Designing a minibinder against a cyanobacterial DM13 protein

The target was a DM13 domain-containing protein from Cyanophyceae, and the sequence used may represent just one of its domains.

Target sequence: MKQVIWLLSALTIAMSPTLVKAEDILRGGQLIETGSFIGQGGHTVSGEFQIIKKGEIHYLVLQDNFKFDGAPDPKIGFSLNDEFSEDTLFSGLNLDQGKQIYRLPFDFNPDKYNEVTLWCDKFNADLAEAKY

Starting binder, a 64-residue helical miniprotein: GFDEKDEKFVVKPFKNLLKMMKNKKAKRKDFANFARIMINFAKLADKKEKEKVFKKMEKEAKKV

Predicted complex (target, then binder):
Amino acid sequence: MKQVIWLLSALTIAMSPTLVKAEDILRGGQLIETGSFIGQGGHTVSGEFQIIKKGEIHYLVLQDNFKFDGAPDPKIGFSLNDEFSEDTLFSGLNLDQGKQIYRLPFDFNPDKYNEVTLWCDKFNADLAEAKY
Amino acid sequence: GFDEKDEKFVVKPFKNLLKMMKNKKAKRKDFANFARIMINFAKLADKKEKEKVFKKMEKEAKKV
């Protein structure tokens, strides 16, 4: 009975390979911010992000639970209090779902914003926001 | 260009805005967001593409 309980606990931890994979890429990084996406304009968007600092560089991590229902020309940027800053667009969205790691600009300051924004550049439209 | 993916990106947000209005959950920012979509749609689409999209939008509006 006691040995079975220990085995189940160890097995539960080992059955989370995506968490181990995330740690391998950014091992030793400091978690700065995290949050969850909410779709805008009726888009279905879900999943989590992290902002991680490793050395002098910040990274935006979209977690393996990230899912996005698609749009033309989706890009990633930042907002402050629902006010999007077009000059914060730093990358297109590489994948509509799953784990993704983006290197942020060298002068990126997470304290200047409080939202991660998915933006449709072609239509100048908000797709999703994740507050922090 | 304006293609099938772009067409869906106008019709679907319109349909979603109508749903939010029906459920009394539409906010000013939702209308502003759709207005920006329509402005860029007007710049990107030709006459035939506009007629096709407007016909689809009309069909969705009749359901409300």
């Amino acid at each position: 009975m006691k040995q079975v309980i220990w085995l189940l606990s160890a097995l539960t931890i080992a059955m989370s390979p995506t968490l181990v994979k995330a740690e391998d890429i950014l091992r030793g990084g400091q978690l700065i911010e995290t949050g969850s996406f909410i779709g805008q304009g009726g888009h279905t968007v879900s999943g989590e992000f992290q902002i991680i600092k490793k050395g002098e560089i910040h990274y935006l991590v979209l977690q393996d639970n990230f899912k996005f229902d698609g749009a033309p020309d989706p890009k990633i940027g930042f907002s402050l209090n629902d006010e999007f800053s077009e000059d914060t667009l730093f990358s297109g969205l590489n994948l509509d779902q799953g784990k993704q790691i983006y290197r942020l600009p060298f002068d990126f300051n997470p304290d200047k914003y409080n939202e991660v924004t998915l933006w449709c550049d072609k239509f100048n439209a908000d797709l999703a926001e994740a507050k922090y | 260009g304006f293609d099938e993916k772009d067409e869906k990106f106008v019709v679907k947000p319109f349909k979603n805005l109508l749903k939010m209005m029906k459920n009394k959950k539409a906010k000013r920012k939702d209308f502003a967001n759709f207005a920006r979509i329509m402005i860029n749609f007007a710049k990107l689409a030709d006459k035939k593409e506009k007629e096709k999209v407007f016909k689809k939008m009309e069909k969705e509006a009749k359901k409300v």

The site combined target loop residues Q40 to H43, D69, A71, P72, K122 and F123 with strand residues W119, C120 and N124 to L127. The binder faced it mainly with its first two helices. All structures and binding outcomes described here came from computation, and none was measured in an experiment. Each round made one replacement in the best binder so far, called the template, and was judged against it.

1. Changing N to S at position 40, in helix 2, made predicted binding much stronger. Like asparagine, serine packed on target F123 and hydrogen bonded to its backbone. The smaller side chain may have fitted more comfortably, though the contacts alone did not explain so large a gain. S40 was carried forward.

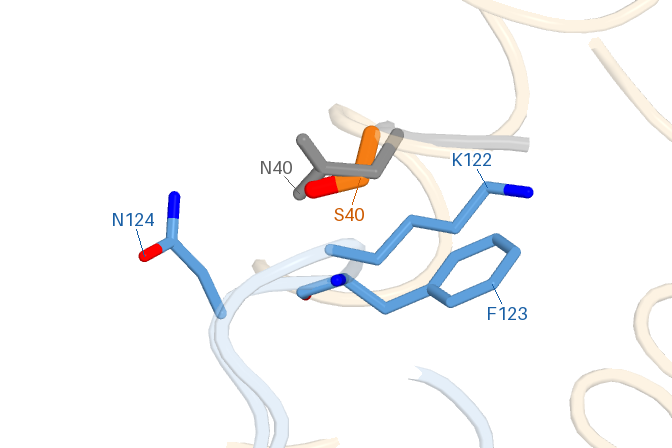
N to S at position 40 beside target K122, F123 and N124, with the old side chain gray, the new one orange and target residues blue. These views use one predicted model apiece and draw its polar contacts as dashes; a bond that most other predictions lack is treated as absent in the text.

2. With R to L at position 36, in helix 2, predicted binding was much weaker. Arginine had lain against target W119 and N124 and hydrogen bonded to the N124 backbone, a bond that a leucine side chain cannot make. The variant could not be placed reliably on the target, and the template kept R36.

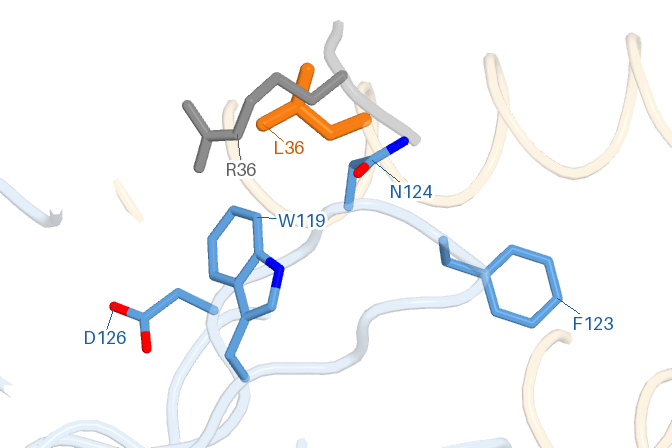
R to L at position 36, with target W119, F123, N124 and D126.

3. Replacing F with H at position 9, in helix 1, left predicted binding about the same. Phenylalanine had touched target H43, A71, P72, C120, F123, A125 and L127. Histidine retained only A71, P72 and F123, suggesting that a smaller, more polar ring could do the essential packing. F9 stayed.

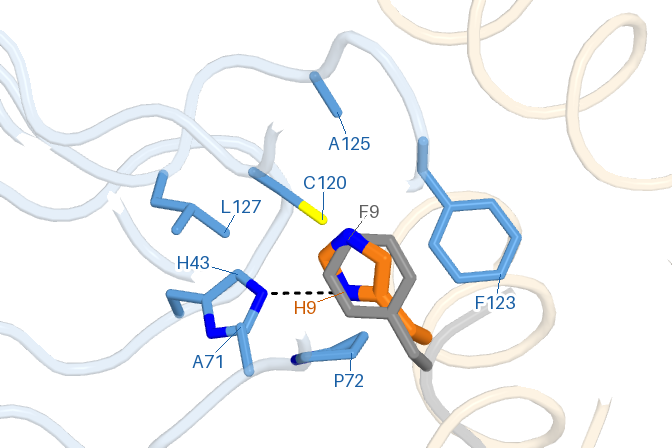
F to H at position 9 among target H43, A71, P72, C120, F123, A125 and L127.

4. S to P at position 40 weakened predicted binding. Proline still rested on target F123 but lost the hydrogen bond to its backbone, which both asparagine and serine had made. That loss, along with proline's tendency to distort a helix, was a plausible cause. Serine was retained.

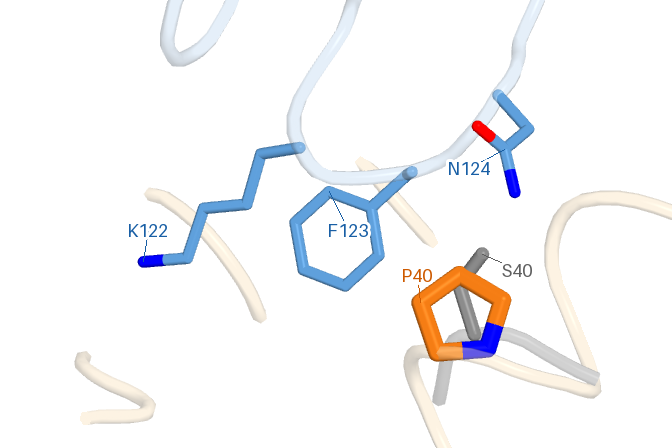
S to P at position 40, near target K122, F123 and N124.

5. Predicted binding grew stronger with F to M at position 41, in helix 2. Both side chains only grazed target F123, so the benefit was probably indirect, perhaps from flexible methionine letting the helices settle differently. Binder S40 gained a hydrogen bond to target N124, and binder K12 now packed on target G42 and H43. M41 joined the template.

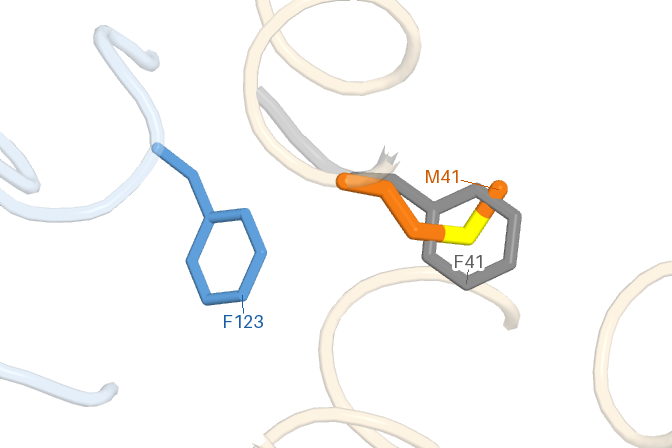
F to M at position 41, with target F123.

6. The replacement of K with A at position 12, in helix 1, gave weaker predicted binding. Lysine had formed a salt bridge with target D69 while lying along G42 and H43. Alanine, short and uncharged, made no lasting contact, and the bond from binder S40 to target N124 also disappeared. K12 was kept.

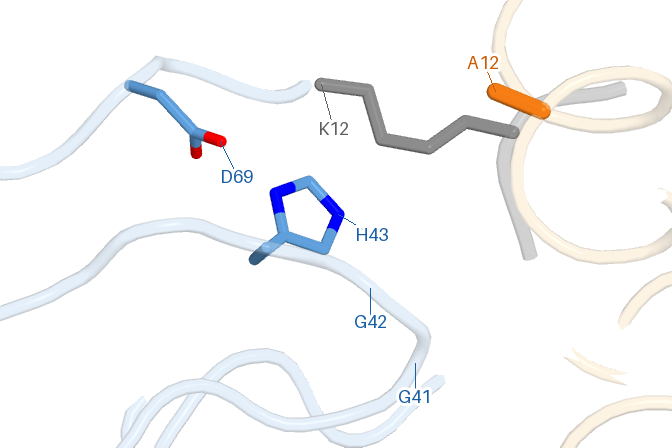
K to A at position 12, near target G41, G42, H43 and D69.

7. I to Y at position 37, in helix 2, made predicted binding much weaker. Tyrosine packed on target F123 and A125 as isoleucine had, but its bulk may have displaced its neighbors. Binder F9 lost target A125 and L127, binder S40 lost its bond to target N124, and binder K29 came close to the similarly charged target K131. The template was unchanged.

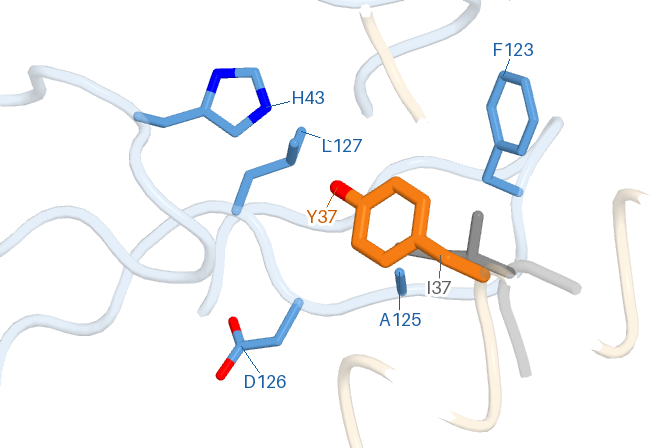
I to Y at position 37, with target H43, F123, A125, D126 and L127.

8. Exchanging N for G at position 23, in helix 1, made no real difference to predicted binding. Neither residue held a contact with the target, which probably explained the tolerance. N23 remained.

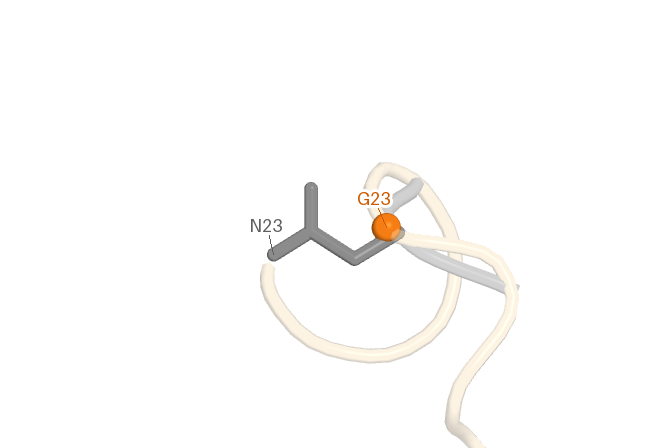
N to G at position 23, with no target residue near enough to draw.

9. R to L at position 36, now tried on the template carrying M41, again left predicted binding much weaker. As in round 2, no dependable bound arrangement emerged once arginine's contacts with target W119 and N124 were removed. The replacement was dropped.

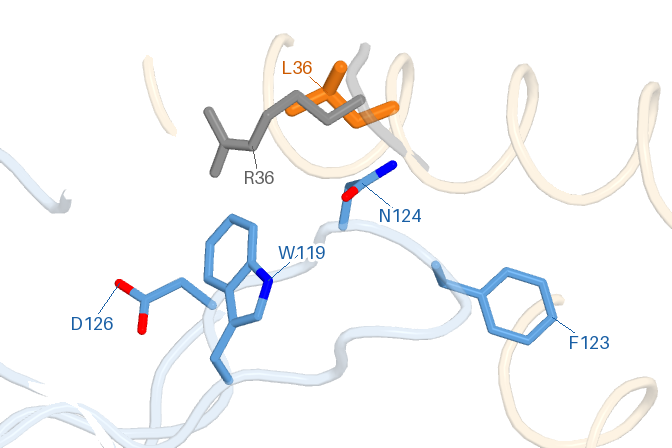
R to L at position 36, shown against target W119, F123, N124 and D126.

10. Predicted binding was also much weaker with R to F at position 36. The ring merely brushed target F123 and N124, reproducing neither arginine's packing on W119 nor its bond to the N124 backbone. Hydrophobic bulk seemed a poor substitute for a long hydrogen bond donor, and R36 stayed.

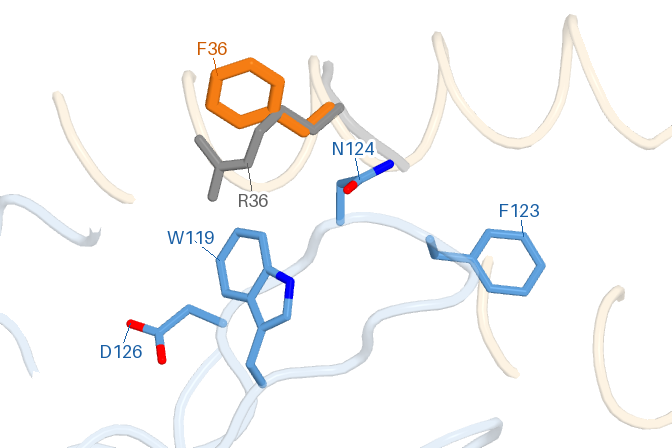
R to F at position 36, with target W119, F123, N124 and D126.

11. Changing K to H at position 12 produced much weaker predicted binding. Histidine, shorter and mostly neutral, lost the salt bridge to target D69 and the packing on H43, and hardly reached G42. New hydrogen bonds from binder N16 and K29 did not compensate. Together with round 6, this suggested a need for reach and positive charge, so lysine remained.

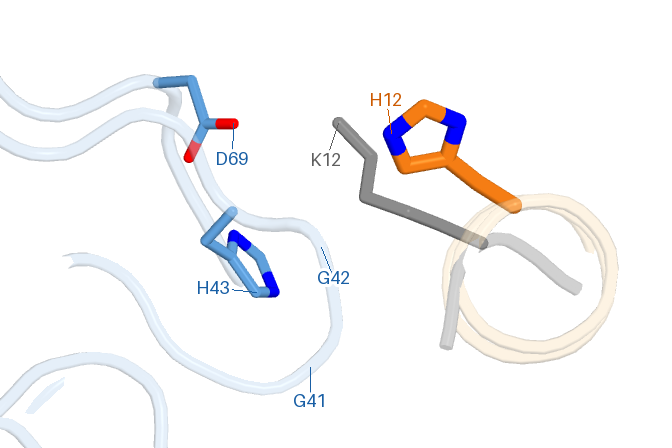
K to H at position 12, beside target G41, G42, H43 and D69.

12. With N to Q at position 33, in helix 2, predicted binding became weaker. Glutamine preserved the packing and backbone hydrogen bond at target D126 and added contact with A125. Its extra length may have shifted the helix, however: binder K29 lost its salt bridge to target E129, binder R36 left target W119, and binder S40 lost its bond to the target F123 backbone. N33 was kept.

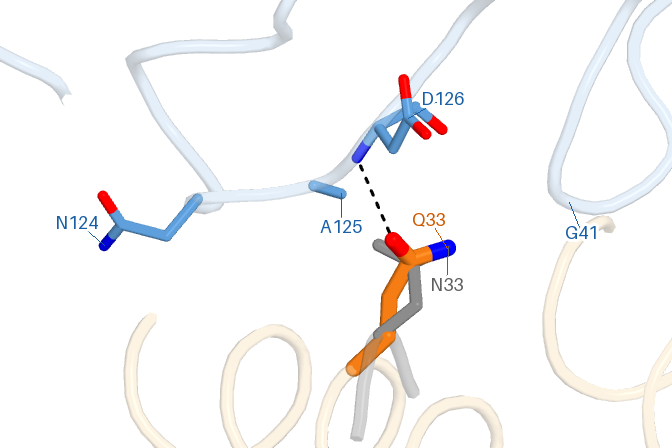
N to Q at position 33, with target G41, N124, A125 and D126.

13. R to H at position 36 weakened predicted binding. Histidine packed on target N124 but missed its backbone and W119. The penalty was smaller than with leucine or phenylalanine, perhaps because a polar ring suited this spot better. Arginine stayed in the template.

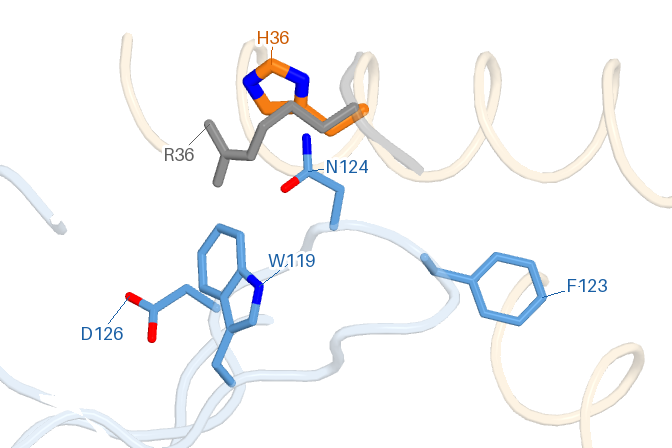
R to H at position 36, near target W119, F123, N124 and D126.

14. Predicted binding was much weaker after D to L at position 6, in helix 1. Aspartate had packed on target K122 and F123 and paired with the positive charge of K122. Leucine held no steady contact, and binder F2 also came away from target F123. The salt bridge had probably anchored this end of the helix, and D6 was retained.

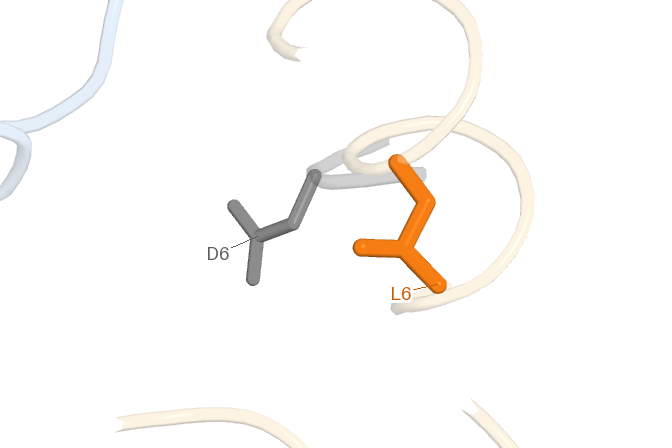
D to L at position 6, with the old binder overlaid on the new pose and no target residue close enough to draw.

15. Replacing K with Y at position 29, in helix 2, led to much weaker predicted binding. In this template, lysine formed salt bridges with target D82 and E129. The tyrosine variant had no trustworthy pose, so lost charge and added ring bulk could not be separated as causes. The template kept K29.

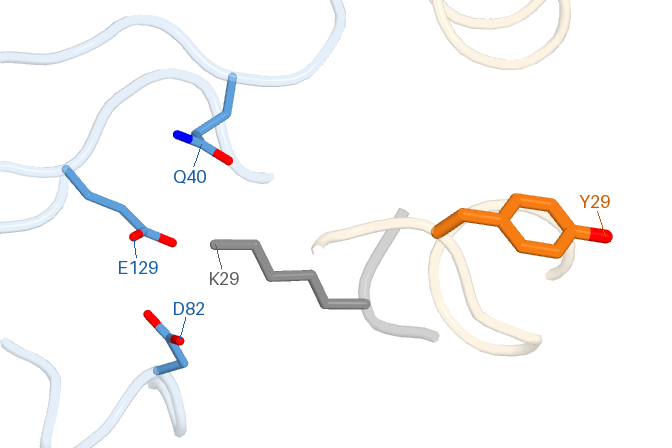
K to Y at position 29, with the variant overlaid on the earlier design's pose beside target Q40, D82 and E129.

16. E to Q at position 49, in helix 3, left predicted binding essentially unchanged. Neither side chain engaged the target, and binder K12 lost its packing on target G42 at no evident cost. E49 stayed.

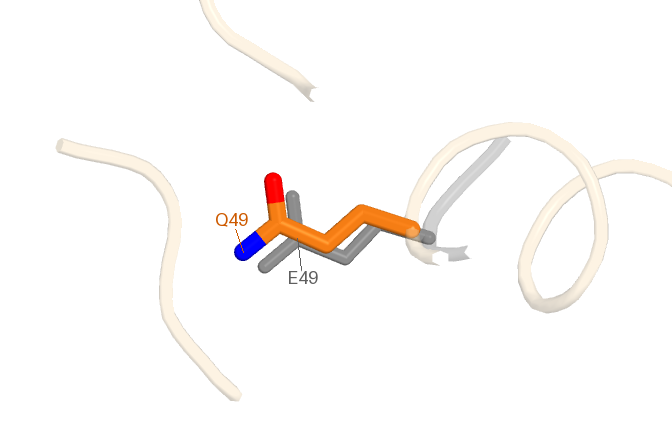
E to Q at position 49, with no target residue within drawing range.

17. P to N at position 13, in helix 1, strengthened predicted binding. Proline had packed on target G41, whereas asparagine hydrogen bonded to H43. Binder N16 gained a bond to the target G41 backbone, and binder M20 packed on that glycine. Binder K12 left target G42 and H43, while binder K29 traded target D82 for Q40. The new polar contacts, and perhaps a more regular helix, likely helped. N13 entered the template.

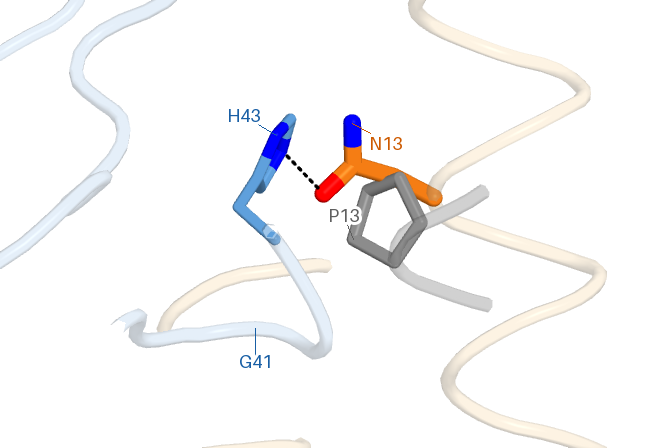
P to N at position 13, with target G41 and H43.

18. Predicted binding hardly moved with L to V at position 44, in helix 2. Leucine had packed on target K122 and F123, which the shorter valine only skimmed. Close packing here appeared dispensable, but without a gain L44 remained.

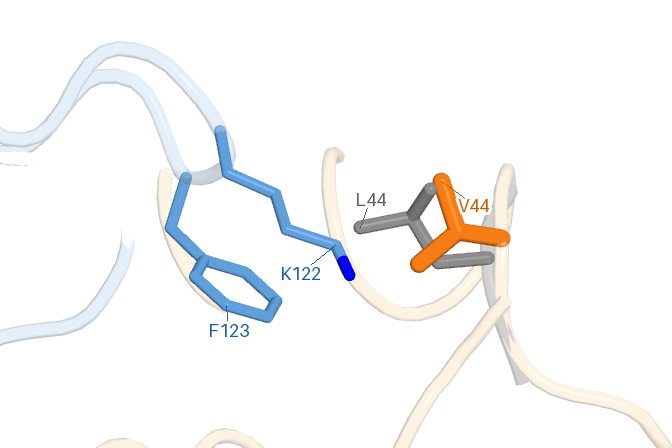
L to V at position 44, beside target K122 and F123.

19. K to T at position 29 gave about the same predicted binding. Lysine's hydrogen bond to target Q40 vanished, and threonine made no lasting contact. Lysine was therefore not essential in this template, hinting that bulk had contributed to the tyrosine result, although that round used a different template. K29 was kept.

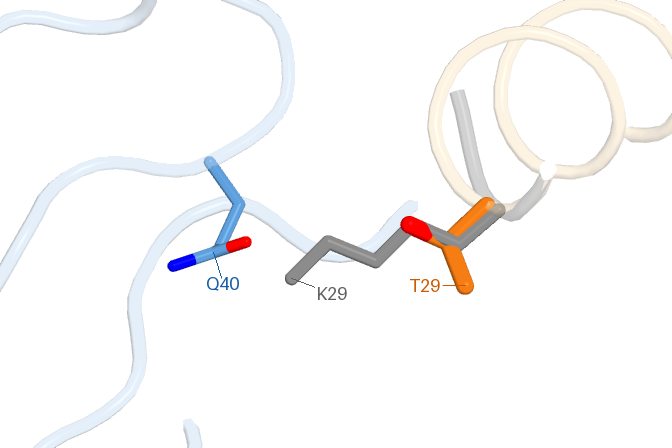
K to T at position 29, with target Q40.

The best design overall was the template from round 17, combining N to S at position 40, F to M at position 41 and P to N at position 13. Its interface was modelled with confidence, and its predicted binding was much stronger than that of the starting design.

Final sequence: GFDEKDEKFVVKNFKNLLKMMKNKKAKRKDFANFARIMISMAKLADKKEKEKVFKKMEKEAKKV

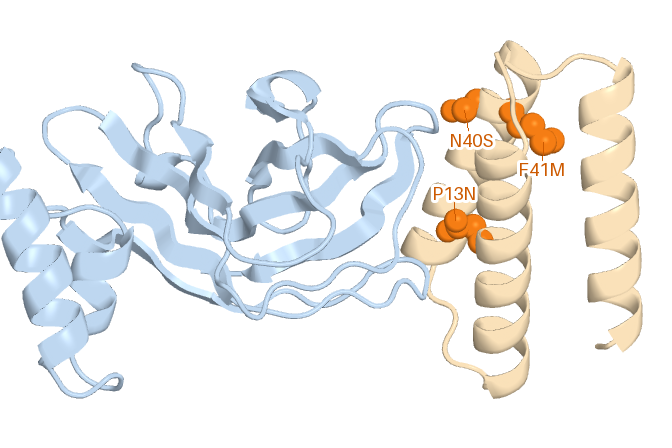
The whole final complex, with the target pale blue, the binder pale orange and side chains that differ from the start as orange spheres.

For this target, the predictions favored a binder that surrounded target F123 with packing residues and secured the edges with polar contacts. On helix 1, they favored an acidic residue at position 6 facing target K122, a long positive one at 12 facing target D69, and asparagine at 13 bonding to target H43. Either ring tested served at position 9. On helix 2, they favored arginine at 36 for the target N124 backbone, compact asparagine at 33 for the target D126 backbone, isoleucine at 37 and a small hydrogen bond donor at 40. Methionine was preferred to phenylalanine at 41, probably for indirect reasons.

Binder positions 23, 44 and 49 tolerated the replacements tried, as did 29 with threonine. The predictions argued against hydrophobic replacements at 6 and 36, losing the charge at 12, lengthening the side chain at 33, tyrosine at 29 or 37, and proline at 13 or 40.